Edits to a minibinder for a bacterial cyclase domain

The target is an adenylate/guanylate cyclase domain-containing protein from Gammaproteobacteria, possibly just one domain of it. Its site combines a helix face with neighboring strands. Structures and outcomes here are all model predictions, so experiments could show something different.

Target: MALKDFLKDLDDSVKVVTSSDFEVEIIETDFVPSFSDANITYDNLDTKKKKCKRLESCVLYVDIRSSAKISAERQPQTLAKMYSSFVRTMISCARYYGGHVRNIVGDRVMVVFDKENCFENAIDTAVLMNSVCNNILNKRISSFEFRTGIGIDYGKMLITKSGAIRKG

Starting 84-residue binder: RRLRAPYRPTGVMTVDERDIADEIYEAVLERADPDDIPLDVEISAGEDGFIAALVTAPPDGSRVLQAFLFDRDGNLLAEHRAPL

Here is the predicted structure of the unmutated complex.
């Protein structure tokens, strides 16, 4: 495919999706949808329609404090073990209180909760993550002291094929 | 007299958000057990509400987290207590 034809095809698709008659159907949910949810779709350029879901709940983010400094001071193989140990541990903690892991970027893990008791579950998860970091990870990995950075947000999020979208 | 904890807002807040956060700070301290020493209050603002975390020390020397969820108008939506 020539670049000119590619650019025209791209422009045509953007025109359809941005037009005023492109419909976005938003379906309310109390549960974090699976990746295969039939009501969360890609853009359909033929029907000019997209489906997504909206969930009012908590989101928890966790990462390693000062991870950029750690990266600068370590060999790649050591960093890989440190990051995988941290991330695996945080995923396990998230699942204990029913959290759904929806994004992992480097050492940063994003957890979304079902609406019911979402605040209590997010807080209990954060406390567990901090405790496990101090009492399990730091005991087993004596060459470095992991410190968690945890943030919790509450609000309405739009869940699409691209992931969860939060305003704020 | 009641001890005051260090207060730190997290993130960038507008003037209106800061005014509500100041009210939340006082409300959170009023909800603390009077026998506990307040150690820290952290407040963050989101588009759909505020979250406050109060860390206290009861007389037995333990640490407790009291977490609060407020709407954008400063009304309490949820409260949760967890041992640290």
């Amino acid at each position: 495919m020539a670049l000119k034809d590619f650019l025209k095809d791209l422009d045509d698709s953007v025109k359809v999706v941005t037009s005023s008659d492109f419909e976005v159907e938003i379906i309310e949910t109390d549960f974090v949808p699976s990746f295969s949810d039939a009501n969360i779709t890609y853009d359909n350029l033929d029907t000019k329609k997209k489906k997504c879901k909206r969930l009012e709940s908590c989101v928890l983010y966790v990462d390693i404090r000062s991870s950029a400094k750690i990266s600068a001071e370590r060999q790649p193989q050591t960093l890989a073990k440190m990051y995988s140990s941290f991330v695996r541990t945080m995923i396990s903690c998230a699942r204990y209180y029913g959290g759904h892991v929806r994004n992992i970027v480097g050492d940063r893990v994003m957890v979304v909760f079902d609406k019911e008791n979402c605040f209590e579950n997010a807080i209990d998860t954060a406390v567990l993550m901090n405790s496990v970091c101090n009492n399990i990870l730091n005991k087993r990995i004596s060459s470095f002291e992991f410190r968690t950075g945890i943030g919790i947000d509450y609000g309405k999020m739009l869940i699409t094929k691209s992931g969860a979208i939060r305003k704020g | 007299r009641r001890l005051r904890a260090p207060y730190r807002p997290t993130g960038v807040m507008t003037v209106d958000e800061r005014d509500i956060a100041d009210e939340i700070y006082e409300a959170v301290l009023e909800r603390a057990d009077p026998d506990d020493i307040p150690l820290d209050v952290e407040i963050s603002a989101g588009e759909d509400g505020f979250i406050a975390a109060l860390v206290t020390a009861p007389p037995d020397g333990s640490r407790v987290l009291q977490a609060f969820l407020f709407d954008r108008d400063g009304n309490l939506l949820a409260e949760h207590r967890a041992p640290l």

Initially, binder residues I51, A67, L69, A78 and H80 surround target F119. Binder H80 also hydrogen-bonds to target D124, and binder L84 rests against target V127.

Trial 1 makes the binder edits D48N, L77F and A78S. D48 touches target G155 and hydrogen-bonds to the target K156 backbone, L77 has no steady contact, and A78 meets target F119. The mutant should bind less avidly than the starting design. F77 reaches target Y154, but N48 loses the hydrogen bond and S78 only grazes F119. Either loss could explain the result.

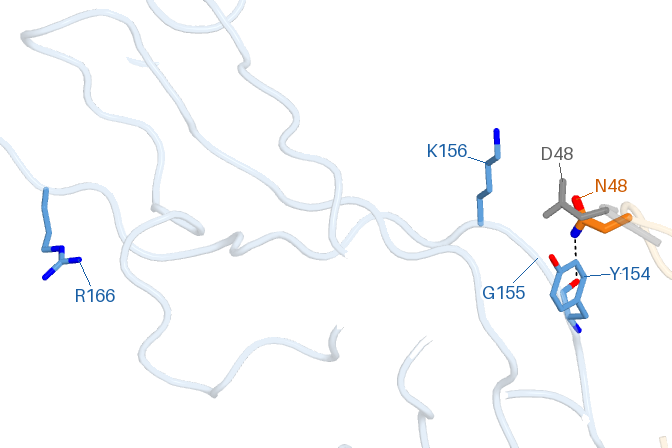
D48N near target Y154, G155 and K156, with the old side chain gray, the new one orange and target residues blue. Only one of the repeated predictions is pictured each time, with dashes for its possible hydrogen bonds; only those that persist from model to model count as bonds in the text.

Trial 2 pairs D48E, at that same hydrogen-bonding position, with G49S, where glycine has no steady contact. Against the starting design, the prediction is stronger binding. E48 keeps the backbone bond and adds a salt bridge to target K156, probably helped by its extra reach. S49 contacts target Y154 and hydrogen-bonds to its backbone. This variant becomes the current lead.

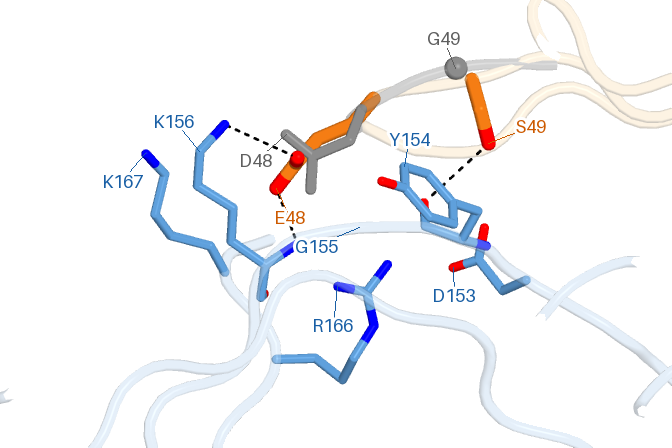
D48E and G49S beside target Y154, G155 and K156.

Trial 3 combines E47V, L69Q and E79P. E47 touches target G168, L69 lies against target F119 and Y154, and E79 skims target F119 and E120. The calculations indicate that these edits strongly disfavor complex formation compared with the current lead. No reliable pose emerges, so there are no contacts to interpret. A polar glutamine among aromatics and a proline within a strand are both plausible causes.

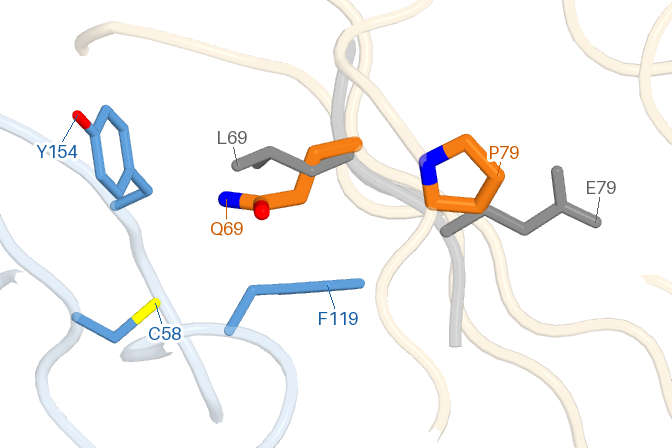
L69Q and E79P laid onto the earlier pose, with target C58, F119 and Y154.

Trial 4 makes A5Q, R8Q and A53L, all at positions without steady target contact. Predicted binding afterward is stronger. L53 brushes target I123 and neither glutamine engages the target, so the contacts hardly explain the gain. All three edits join the current lead.

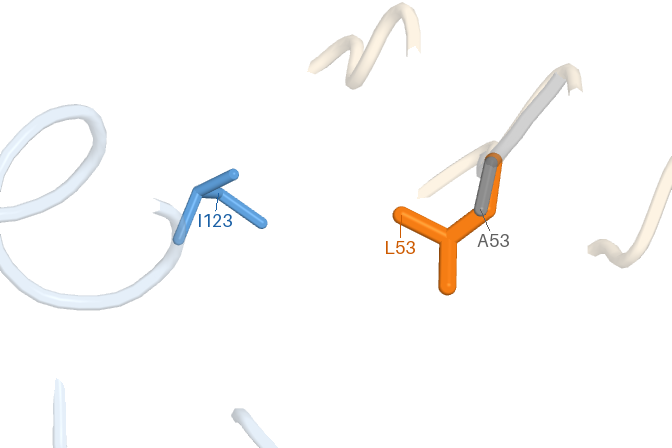
A53L beside target I123.

Trial 5 makes S49G and A78L. S49 bonds to the target Y154 backbone, and A78 touches target F119. The variant is expected to bind far less tightly than the current lead. L78 still meets F119, but G49 loses contact and binder E48 loses its hydrogen bond and salt bridge to target K156. Serine may brace this loop, though the bulkier leucine could also contribute.

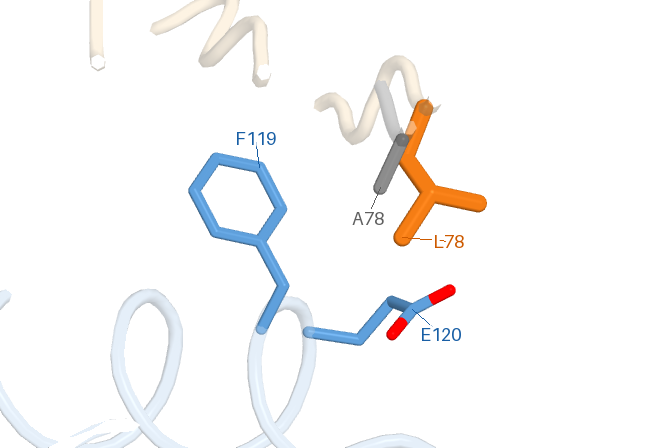
A78L beside target F119 and E120.

Trial 6 pairs S49A with I51M. S49 holds the target Y154 backbone, while I51 covers target F119, I152 and D153. Predicted binding goes down. A49 touches Y154 without the hydrogen bond, M51 loses D153, and binder E48 again loses its bonds to target K156. This fits a bracing role for the serine hydroxyl, without isolating it.

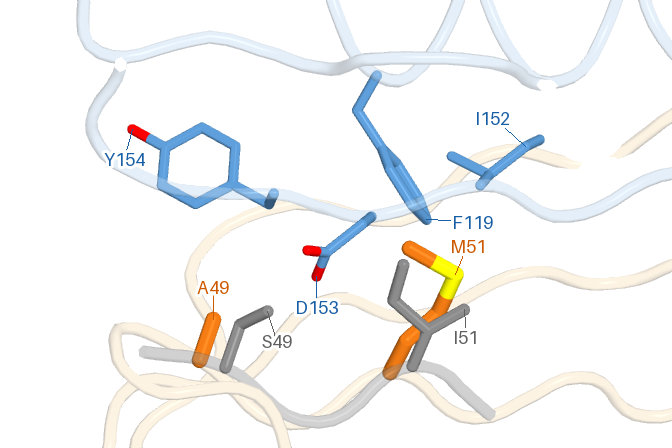
I51M and S49A with target F119, I152, D153 and Y154.

Trial 7 combines E47T, E48G and L69M. E47 grazes target K167 and G168, E48 pairs with target K156, and L69 contacts target F119 and Y154. The mutant should bind less avidly than the current lead. M69 keeps the same partners, T47 hydrogen-bonds to target D153, and G48 forms a backbone bond with Y154. These additions may not repay the lost grip on K156.

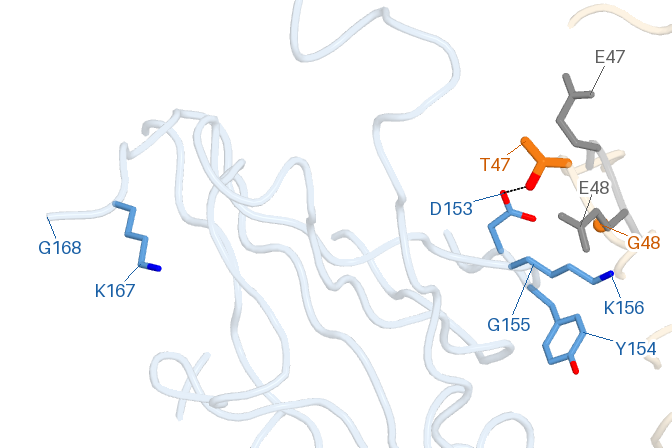
E48G and E47T near target D153, Y154 and K156.

Trial 8 makes E47K, A78E and A82L. A78 touches target F119, E47 skims target K167 and G168, and A82 skims target D124 and V127. Against the current lead, modelled binding is weaker. L82 makes fuller contact with both its neighbors and K47 brushes target D153. E78 still meets F119 but sits near target E120, so charge repulsion is a likely cost.

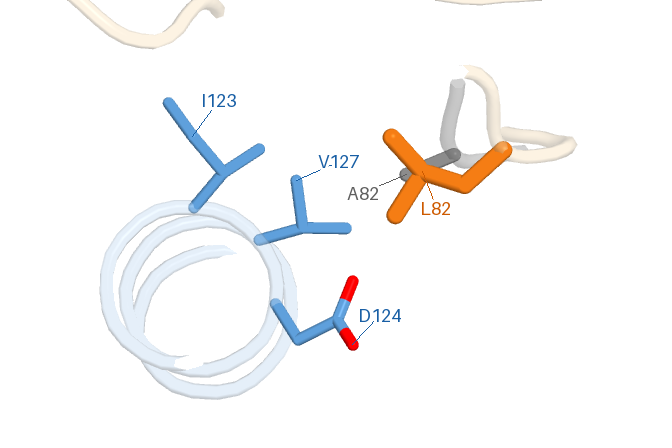
A82L beside target I123, D124 and V127.

Trial 9 pairs L69F with E79D. L69 spans target F119 and Y154, and E79 grazes target E120. The calculations indicate that the pair disfavors complex formation. D79 has no steady contact, while F69 keeps F119 and trades Y154 for target I123 and I152. Despite some gains elsewhere, binder I51 and A67 lose F119, and binder E48 loses its salt bridge. The larger ring probably crowds its neighbors.

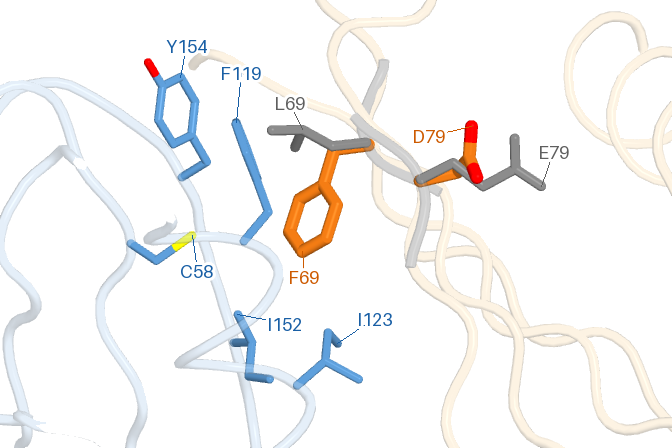
L69F and E79D with target F119, I123, I152 and Y154.

Trial 10 makes P6I and Y7F in the binder's N-terminal loop, where neither residue has steady target contact. Computed binding after these edits is stronger. I6 rests against target N130, and its backbone hydrogen-bonds to target T148 and the target I150 backbone. F7 contacts target A126 and I150, and the backbones of binder F7 and R4 bond to target R65. Binder Q8 now hydrogen-bonds to target D63. Replacing proline frees a backbone NH, and removing tyrosine's hydroxyl may suit the nonpolar patch, so either edit could help the loop dock. Both enter the current lead.

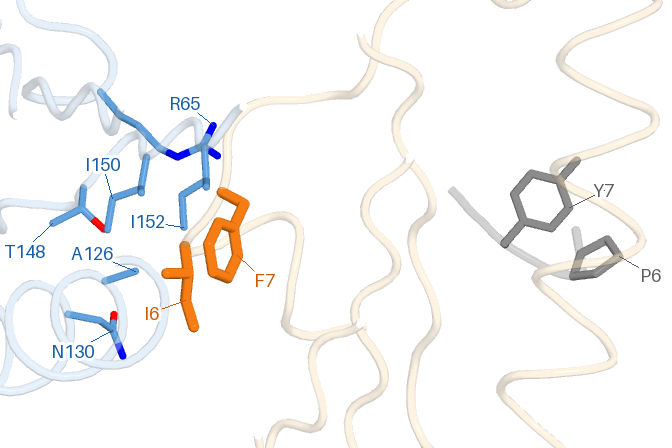
P6I and Y7F near target R65, A126, N130, T148 and I150, with the old binder laid onto the new pose.

Trial 11 makes S49W and L69V. S49 bonds to the target Y154 backbone, and L69 contacts target F119 and Y154. The variant is predicted to bind far less tightly than the current lead. W49 lies against target Y154 and G155 without the hydrogen bond, and V69 keeps its partners. Bulk seems a poor substitute for the hydroxyl, though the shorter valine may also fit less snugly.

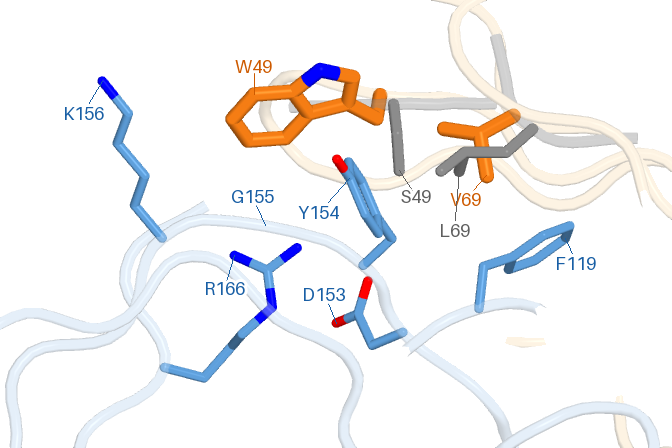
S49W and L69V with target F119, Y154 and G155.

Trial 12 pairs Q8S with A67V. Q8 bonds to target D63 and the target I150 backbone, and A67 meets target F119 and I123. Predicted binding drops sharply. V67 retains its partners, but the pose shifts, S8 only grazes target D153, and binder R4 and I6 lose contacts. Serine may be too short to reach D63, or valine may push the binder out of position.

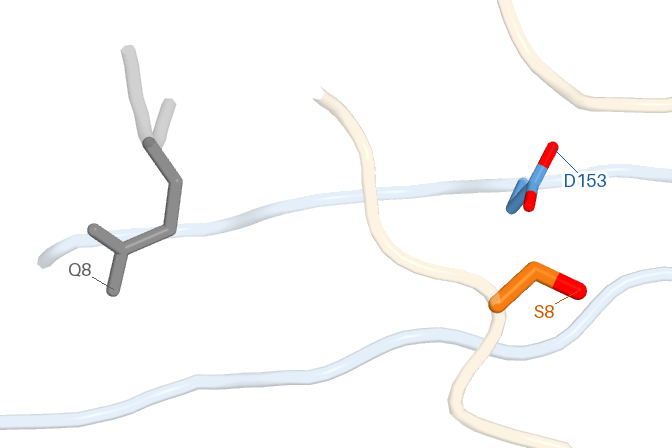
Q8S near target D153, with the old binder laid onto the new pose.

Trial 13 makes I6N and E47K. I6 engages target N130, T148 and I150, while E47 brushes target R166 and K167. The mutant should bind much less avidly than the current lead. K47 skims target D153, and N6 gains a hydrogen bond to N130, but the N-terminal loop loses its bonds to target T148, R65 and D63. Isoleucine's nonpolar bulk may help seat that whole segment.

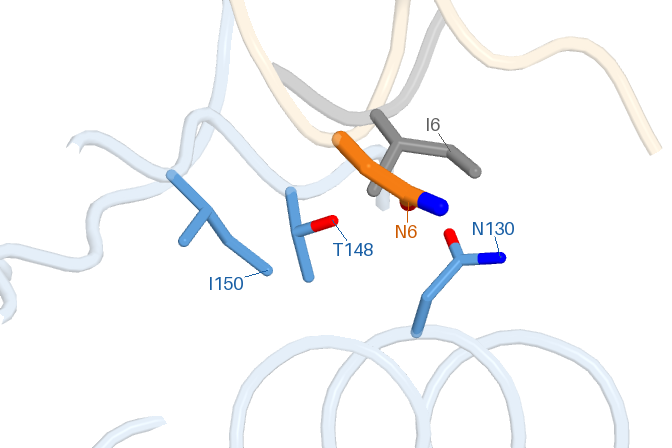
I6N beside target N130, T148 and I150.

Trial 14 combines L65I, E79D and A82I. All three lightly touch the target helix: L65 at I123 and V127, E79 at E120, and A82 at D124 and V127. Against the current lead, the prediction is far weaker binding. I82 makes fuller contact and I65 and D79 stay marginal, while binder I6 loses its bond to target T148. These modest changes do not explain so large a drop.

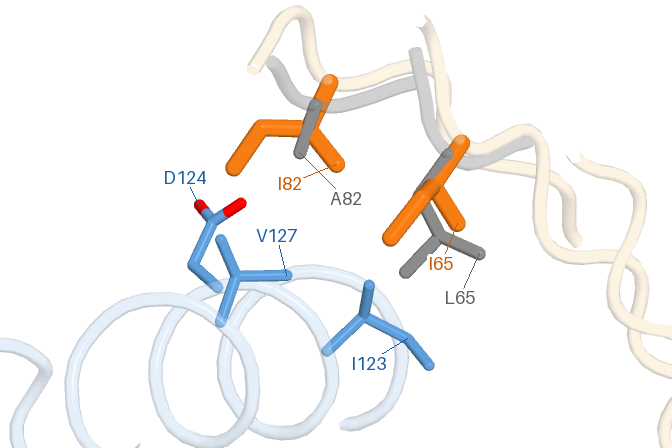
A82I and L65I beside target I123, D124 and V127.

Trial 15 pairs I6T with I51L. I6 engages target N130, T148 and I150, and I51 covers target F119, I152 and D153. The calculations indicate that these edits disfavor complex formation. T6 loses the T148 bond, and L51 retains only F119. Isoleucine's particular shape may matter at either position.

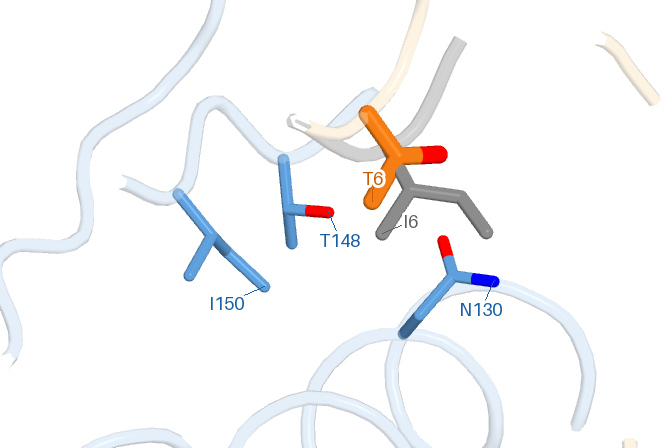
I6T beside target N130, T148 and I150.

The best design overall comes from trial 10. It carries A5Q, P6I, Y7F, R8Q, D48E, G49S and A53L, and is predicted to bind far better than the start, with a confidently modelled interface.

Final binder: RRLRQIFQPTGVMTVDERDIADEIYEAVLERADPDDIPLDVEISAGEESFIALLVTAPPDGSRVLQAFLFDRDGNLLAEHRAPL

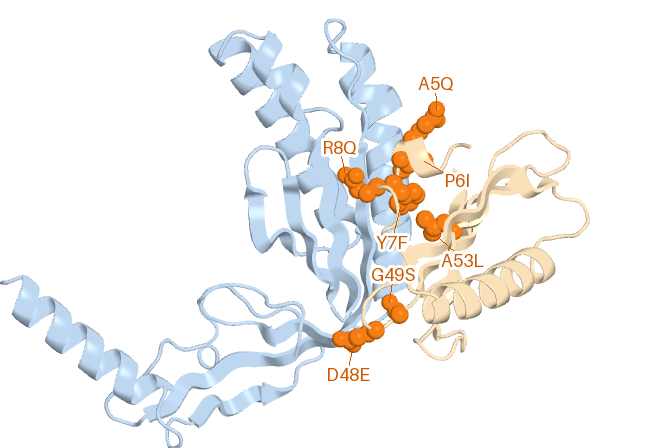
The final complex, with the target pale blue, the binder pale orange and side chains that differ from the start as orange spheres.

For this target, the predictions favor a closely fitted nonpolar cluster around its F119, made of binder I51, A67, L69 and A78. Binder H80 and L84, never edited, extend the interface along the helix. At the target's Y154 to K156 stretch, they favor a small hydrogen-bonding serine at binder position 49 and a glutamate at 48 long enough to reach the lysine. They also favor an N-terminal loop that pairs its backbone with target I150, with nonpolar binder I6 and F7 and a long polar Q8 reaching target D63.

Every trial changes several residues, so individual preferences remain inferences. With that limit, the predictions argue against resizing the nonpolar cluster or making it polar, placing an acid at binder position 78 near target E120, removing the S49 hydroxyl, or putting short polar residues at binder positions 6 and 8. Added contact, as at binder position 82, is no guarantee of better predicted binding.